# Reading a nanobody's grip on a head-tail adaptor, one mutation at a time

## The surface under the binder

The target is a head-tail adaptor protein from the bacterium Kiloniella. Proteins of this family help join the head of a phage to its tail. The binder is a nanobody, a single antibody domain that reaches its target mainly through three loops, CDR1, CDR2 and CDR3. Residues are numbered sequentially along each chain shown.

Target sequence: MNKGRLRERISLQELSLVSDGGGGQTETWGEVAKVWANVKPLSGREQITADKEASTTLYRIKIRSRGISSSWRVVWGSKILNIREILEGDSSERYLFFNAELGAAT

Starting binder sequence: QVQLQESGGGLVQAGGSLRLSCTASGRLYSNDIVGWFRQAPGKEREFVATVIWGSDKTDYADSVKGRFTISRDNAKNTVYLQMNSLKPEDTAVYYCAARQPLRRPRPVEYDYWGQGTQVTVSS

The covered surface is mixed. One strand of the target offers the greasy Leu15 and Leu17 beside the acidic Glu14. A neighboring strand carries Gln25, Thr26, Glu27 and Trp29. A polar loop, Ser69 to Trp72, lies near Asn82 and Arg84, and the chain's end contributes Gly103 and Ala104.

In the starting design, CDR1 covers the serine loop, with the binder's Ser30 and Asn31 at Ser70, Ser71 and Asn82. CDR2 places Ile52 on Leu15 and pairs Lys57 with Glu14. CDR3 sets Arg99 against Glu27 and Pro101 on Trp29.

Structures and outcomes here are all computed, not measured: they are plausible predictions from a structural model that no experiment has checked. Each variant is compared with the baseline, the best design so far.

## The serine loop, Glu27 and Leu15

Should I expect p.Ser30Gly, in CDR1, to leave binding to the target intact, or change it?

Result: Change it, for the better, by prediction. Ser30 hydrogen-bonds to the target's Ser70 and touches Ser71; Gly30 keeps only faint contact with either. The modelled salt bridge between the binder's Arg27 and the target's Glu53 also disappears. The contacts alone don't explain a gain, though a residue with no side chain may simply suit a crowded spot. Gly30 joins the baseline.

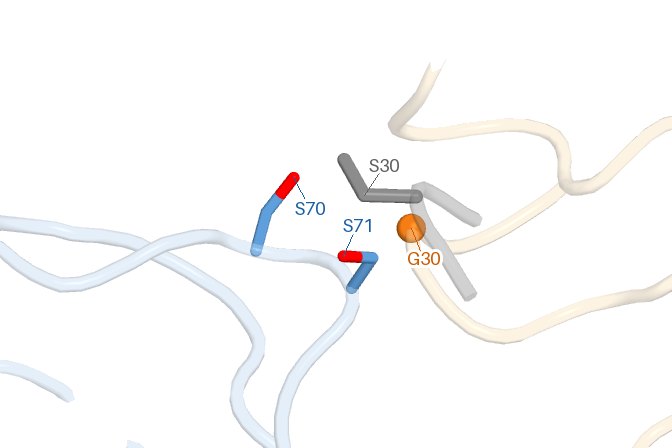
Close-up of p.Ser30Gly near the target's Ser70 and Ser71, with the old side chain in gray, the new one in orange and the target's residues in blue. Here and below, any dashes link polar atoms that lie close in one sampled model; the text counts only contacts that most of the models share.

Tell me whether p.Arg99Tyr, in CDR3, affects how the binder binds the target.

Result: It doesn't appear to; predicted binding is about the same. Arg99 forms a salt bridge with the target's Glu27. Tyr99 gives up the charge pairing but hydrogen-bonds to Glu27 and rests against it, which may be why little changes. Phe47, a framework residue of the binder, loses its contact with Gly23. The baseline keeps Arg99.

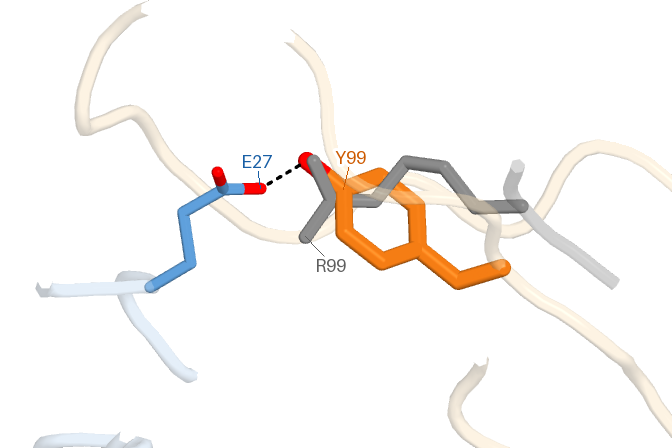
Close-up of p.Arg99Tyr beside the target's Glu27.

Which direction does binding move with p.Ile52Val, in CDR2?

Result: Nowhere; it stays flat in the prediction. Ile52 sits on the target's Leu15, and the slightly smaller Val52 does the same. Both are greasy side chains against a greasy partner, so the swap probably preserves the chemistry. Elsewhere, Arg103 of the binder gains contacts with Gly103 and Ala104, without a visible benefit. Ile52 stays in the baseline.

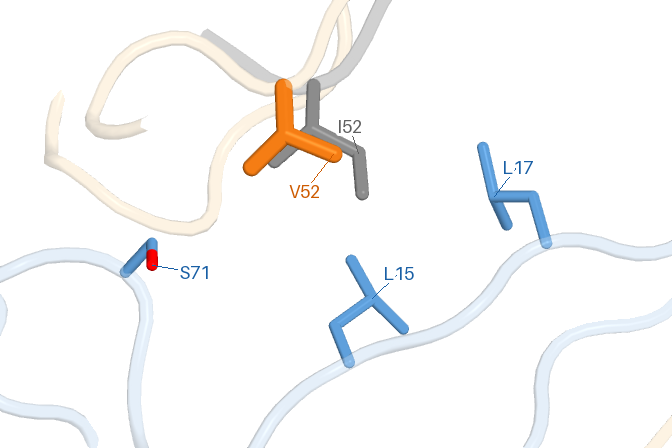
Close-up of p.Ile52Val near the target's Leu15, Leu17 and Ser71.

## Asn31 and its neighbors in CDR1 and CDR2

True or false: with p.Asn31Ile, in CDR1, the binder no longer binds the target as well as the baseline.

Result: True, it is predicted to bind far less well. Asn31 is busy in the baseline: its side chain hydrogen-bonds to the target's Asn82, its backbone pairs with the backbone of Ser70, and it touches Trp29 and Ser71. Isoleucine cannot make a side-chain hydrogen bond, which probably matters in so polar a setting. The model finds no placement for Ile31 that can be trusted, so its contacts can't be described. Asn31 stays.

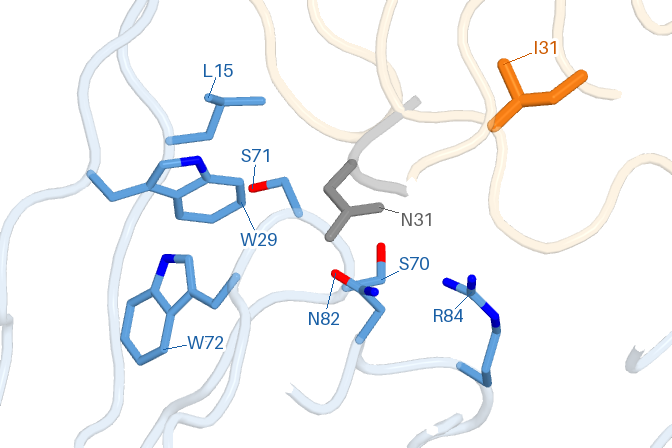
Close-up of p.Asn31Ile laid onto the earlier design's pose, with the target's Leu15, Trp29, Ser70, Ser71, Trp72, Asn82 and Arg84.

Should I expect p.Gly54Arg, in CDR2, to leave binding to the target intact, or change it?

Result: Leave it about intact, the model suggests. Gly54 lies at the edge of the serine loop, only grazing Ser69, Ser70 and Ser71. Arg54 is much larger and charged, yet it too makes only marginal contact with those serines. It probably finds no partner worth having there. The baseline keeps Gly54.

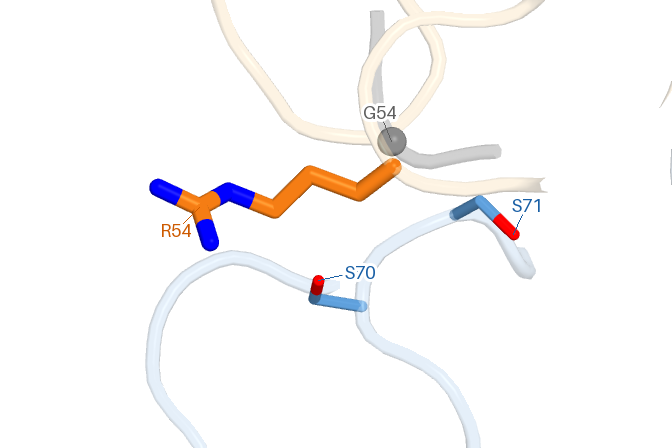
Close-up of p.Gly54Arg near the target's Ser70 and Ser71.

Tell me whether p.Gly30Ser + p.Arg99Ala + p.Pro107Ser affects how the binder binds the target.

Result: It seems to: predicted binding weakens. Ser30 recovers its hydrogen bond to Ser70, and the salt bridge from Arg27 to Glu53 returns with it. Ala99, however, has no lasting contact with the target, so the charge pairing with Glu27 is gone. Ser107 in CDR3 only brushes Gln25, where Pro107 made no steady contact. Losing the Glu27 partner is a plausible cause, but the three mutations arrive together and the blame can't be divided. None is carried forward.

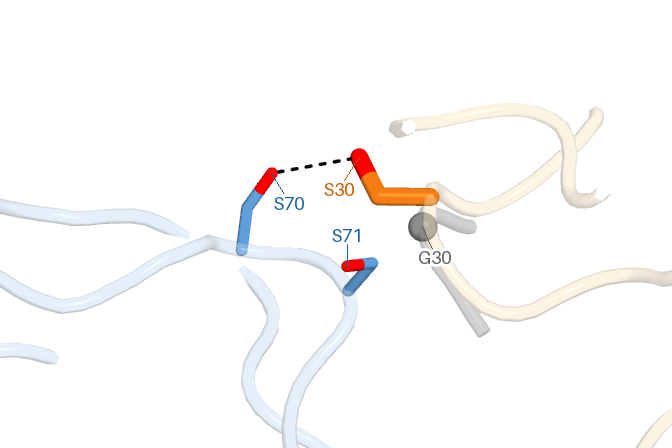
Close-up of p.Gly30Ser, one of the three mutations in this variant, near the target's Ser70 and Ser71.

Which direction does binding move with p.Ile52Tyr?

Result: Downward, in the prediction. Ile52 rests on Leu15. Tyr52 touches both Leu15 and Leu17 and adds hydrogen bonds to their backbones, so on contacts alone it looks richer. The listed contacts don't account for the loss; the larger side chain may carry a cost they don't show. The baseline retains Ile52.

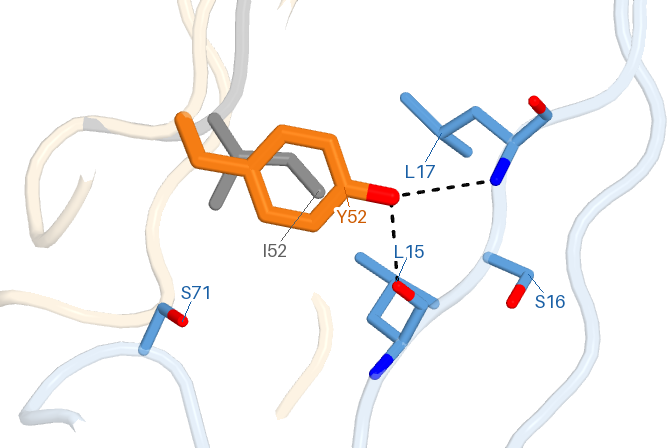
Close-up of p.Ile52Tyr near the target's Leu15, Ser16, Leu17 and Ser71.

## The CDR3 tip, the Arg84 corner and Gln25

True or false: with p.Arg103Asn, in CDR3, the binder no longer binds the target as well as the baseline.

Result: False; it is predicted to bind better. In the baseline, Arg103 has only slight contact with the target's Ala104. Asn103 is shorter and uncharged, and its side chain hydrogen-bonds to Ala104's backbone. That firmer polar contact may contribute to the gain, even though the binder's Tyr110 loses its hydrogen bond to Gln25. Asn103 joins Gly30 in the baseline.

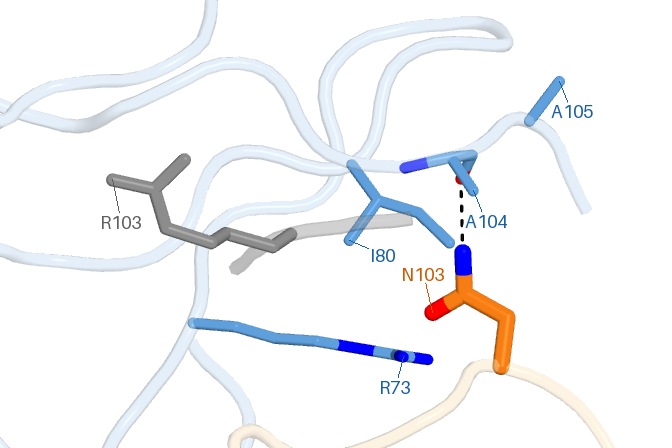
Close-up of p.Arg103Asn, with the old binder laid onto the new pose, near the target's Arg73, Ile80, Ala104 and Ala105.

Should I expect p.Tyr29Phe, in CDR1, to leave binding to the target intact, or change it?

Result: Leave it about intact, as far as the model can tell. Tyr29 hydrogen-bonds to the target's Asp51 and lies against Arg84. Phe29 lacks the hydroxyl and loses that bond, but keeps the contact with Arg84. The shared aromatic ring may be doing most of the useful work. Hydrogen bonds from Asp59 to Ser19 and from Asn103 to Ala104 also vanish in this model. Tyr29 stays in the baseline.

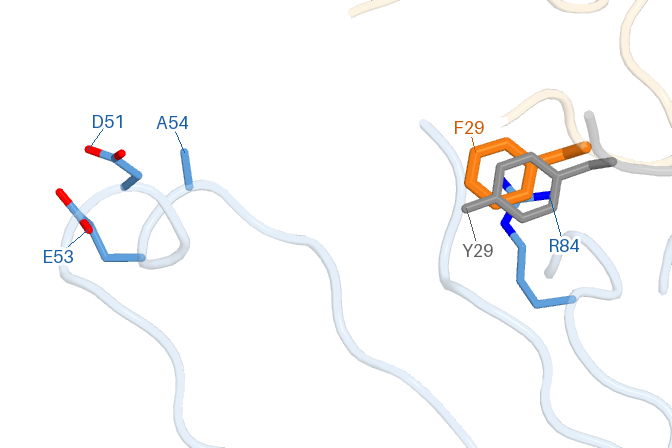
Close-up of p.Tyr29Phe near the target's Asp51, Glu53, Ala54 and Arg84.

Tell me whether p.Thr50Ile, in CDR2, affects how the binder binds the target.

Result: It doesn't appear to; the predicted effect is about nil. Thr50 hydrogen-bonds to the target's Gln25. Ile50 can't, but it rests on both Leu17 and Gln25. A polar contact is traded for a greasy one, and the two may roughly balance. The baseline keeps Thr50.

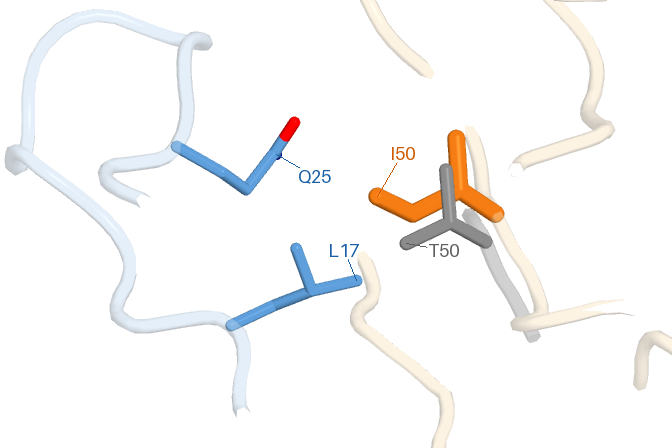
Close-up of p.Thr50Ile near the target's Leu17 and Gln25.

## Changes that span the loops

Which direction does binding move with p.Gly30His + p.Asn31His + p.Asp59Ser?

Result: Sharply downward, by prediction. The baseline has Gly30 skimming the serine loop, Asn31 bonded to Ser70 and Asn82, and CDR2's Asp59 hydrogen-bonded to Ser19 and Gln25. None of the three replacements settles into a dependable position in the model. Disturbing Asn31 is a likely contributor, since p.Asn31Ile alone also fares far worse, but the shares of the other two remain unknown. The baseline is unchanged.

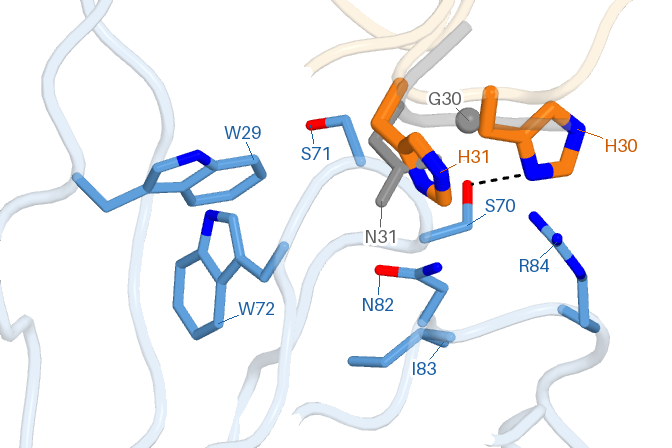
Close-up of p.Asn31His and p.Gly30His near the target's Trp29, Ser70, Ser71, Trp72, Asn82, Ile83 and Arg84.

True or false: with p.Thr50Val + p.Asp59Tyr + p.Pro101Glu, the binder no longer binds the target as well as the baseline.

Result: False; it is predicted to bind better. Val50 loses the hydrogen bond to Gln25 and only skims Leu17 and Gln25. Tyr59 gives up Asp59's bonds to Ser19 and Gln25, but rests on Leu17 and hydrogen-bonds to its backbone. Glu101 still touches Trp29, as Pro101 did, though it loses Leu15 and puts a negative charge near the target's own Glu27.

Further off, Gly54's backbone now bonds to Ser69, Asn103 bonds to Asn82, and Val108 reaches Thr26, while Ile33, Ile52 and Leu102 each lose a contact. Tyr59's greasy and polar contacts with Leu17 are a reasonable candidate for the gain, but no variant isolates them. All three mutations enter the baseline.

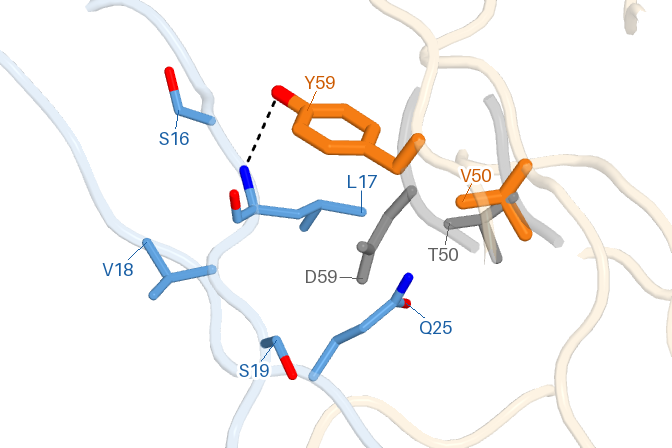
Close-up of p.Asp59Tyr and p.Thr50Val near the target's Ser16, Leu17, Val18, Ser19 and Gln25.

Should I expect p.Tyr29Phe, now on the updated baseline, to leave binding to the target intact, or change it?

Result: Leave it about intact, again only as a prediction. Tyr29's hydrogen bond to Asp51 goes, and the contact with Arg84 remains in Phe29. With the new CDR2 and CDR3 residues in place the answer is the same as before, which suggests that the hydroxyl adds little. Tyr29 stays.

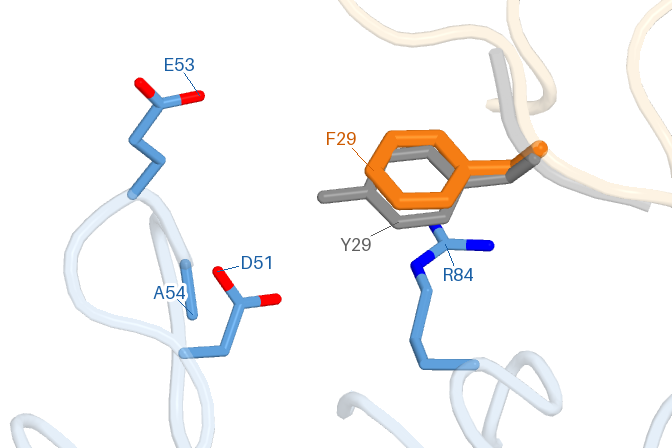
Close-up of p.Tyr29Phe on the updated baseline, near the target's Asp51, Glu53, Ala54 and Arg84.

## Back to the CDR1 turn and the base of CDR3

Tell me whether p.Arg27His + p.Gly30Ala + p.Tyr59His affects how the binder binds the target.

Result: It seems to: predicted binding weakens greatly. Arg27 has a salt bridge with the target's Asp51, while His27 merely grazes Glu53. Ala30 touches Ser70 and Ser71 more fully than Gly30 does. His59 still contacts Leu17, and Ser19 too, but loses the hydrogen bond to Leu17's backbone. Gly54's bond to Ser69 and Val108's contact with Thr26 also go. Weaker charge pairing at position 27 may play a part, but the three effects can't be separated. The baseline holds.

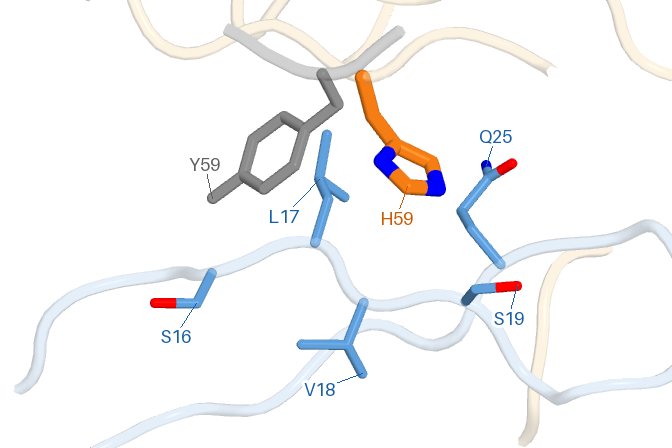
Close-up of p.Tyr59His, one of the three mutations in this variant, near the target's Ser16, Leu17, Val18, Ser19 and Gln25.

Which direction does binding move with p.Gly30Tyr?

Result: Downward, and by a large predicted margin. Gly30 hardly meets Ser70 and Ser71, whereas Tyr30 lies against both. Several binder residues gain contacts too, including Asn31 with Trp29 and Ile33 with Leu15. Against that, Gly54 loses its bond to Ser69, Asn103 its bond to Asn82, and Lys57 its packing on Glu14. The bulky ring probably disturbs the fit around it. Gly30 remains.

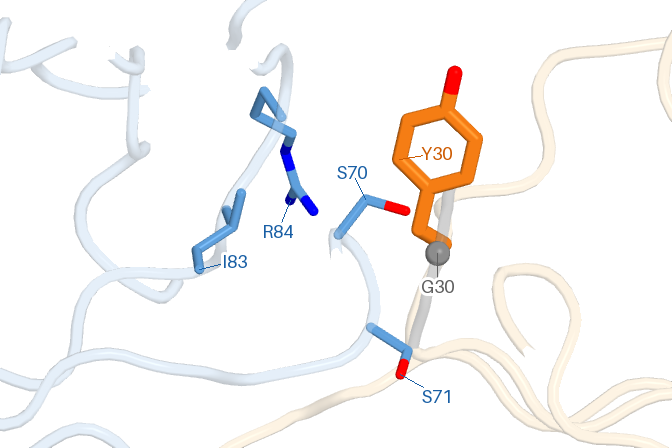
Close-up of p.Gly30Tyr near the target's Ser70, Ser71, Ile83 and Arg84.

True or false: with p.Val108Ile, in CDR3, the binder no longer binds the target as well as the baseline.

Result: False; it is predicted to bind about as well. Val108 touches Gln25 and Thr26, and Ile108 touches both and Glu27 besides. The side chains are alike in character and close in size, so a small effect is unsurprising. The baseline keeps Val108.

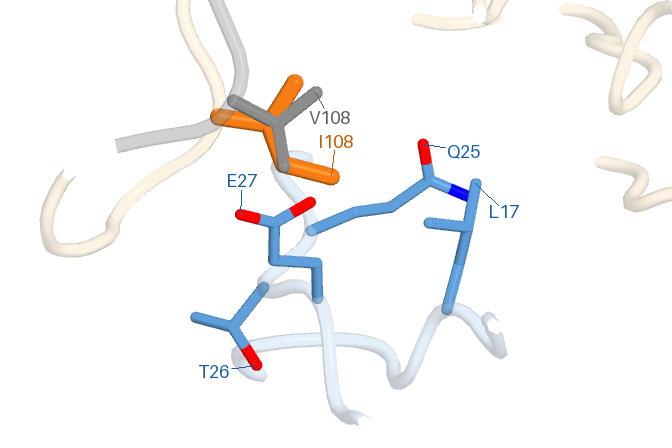
Close-up of p.Val108Ile near the target's Leu17, Gln25, Thr26 and Glu27.

The overall best is therefore the baseline carrying p.Ser30Gly + p.Arg103Asn + p.Thr50Val + p.Asp59Tyr + p.Pro101Glu. It is predicted to bind far better than the starting design, although the model is only moderately confident of its interface.

Final binder sequence: QVQLQESGGGLVQAGGSLRLSCTASGRLYGNDIVGWFRQAPGKEREFVAVVIWGSDKTYYADSVKGRFTISRDNAKNTVYLQMNSLKPEDTAVYYCAARQELNRPRPVEYDYWGQGTQVTVSS

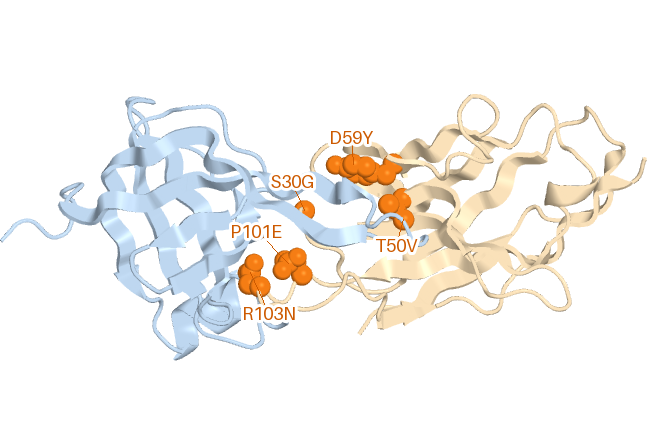
The whole final complex, with the target in pale blue, the binder in pale orange and the side chains that differ from the start as orange spheres.

## What this target wants from a binder

At the serine loop, the predictions favor glycine at position 30 and asparagine at 31. Tyrosine at 30 is strongly disfavored on its own, and serine there does worse than glycine. Asn31 looks like the position to protect: isoleucine alone is very costly, and histidine fails in company. At 29, an aromatic ring near Arg84 seems sufficient.

Against Leu15 and Leu17, position 52 favors a modest greasy side chain, isoleucine or valine, over tyrosine. Position 50 tolerates the loss of its hydrogen bond to Gln25. Tyrosine at 59 belongs to a favorable combination, but its own worth is untested.

Near the acidic residues, keep a partner for Glu27 at position 99: arginine and tyrosine both serve, while alanine appears only in a weaker combination. Arg27 beside Asp51 and Lys57 beside Glu14 make sensible charge pairs, though neither has been tested alone. Glu101 is accepted within its combination despite sitting near Glu27, which is no reason to add more negative charge there. At 103, short, polar asparagine is favored over arginine.

The broadest caution is that more contact is not always better: tyrosine at 30 and at 52 both touch more of the target, and both are predicted to bind less well.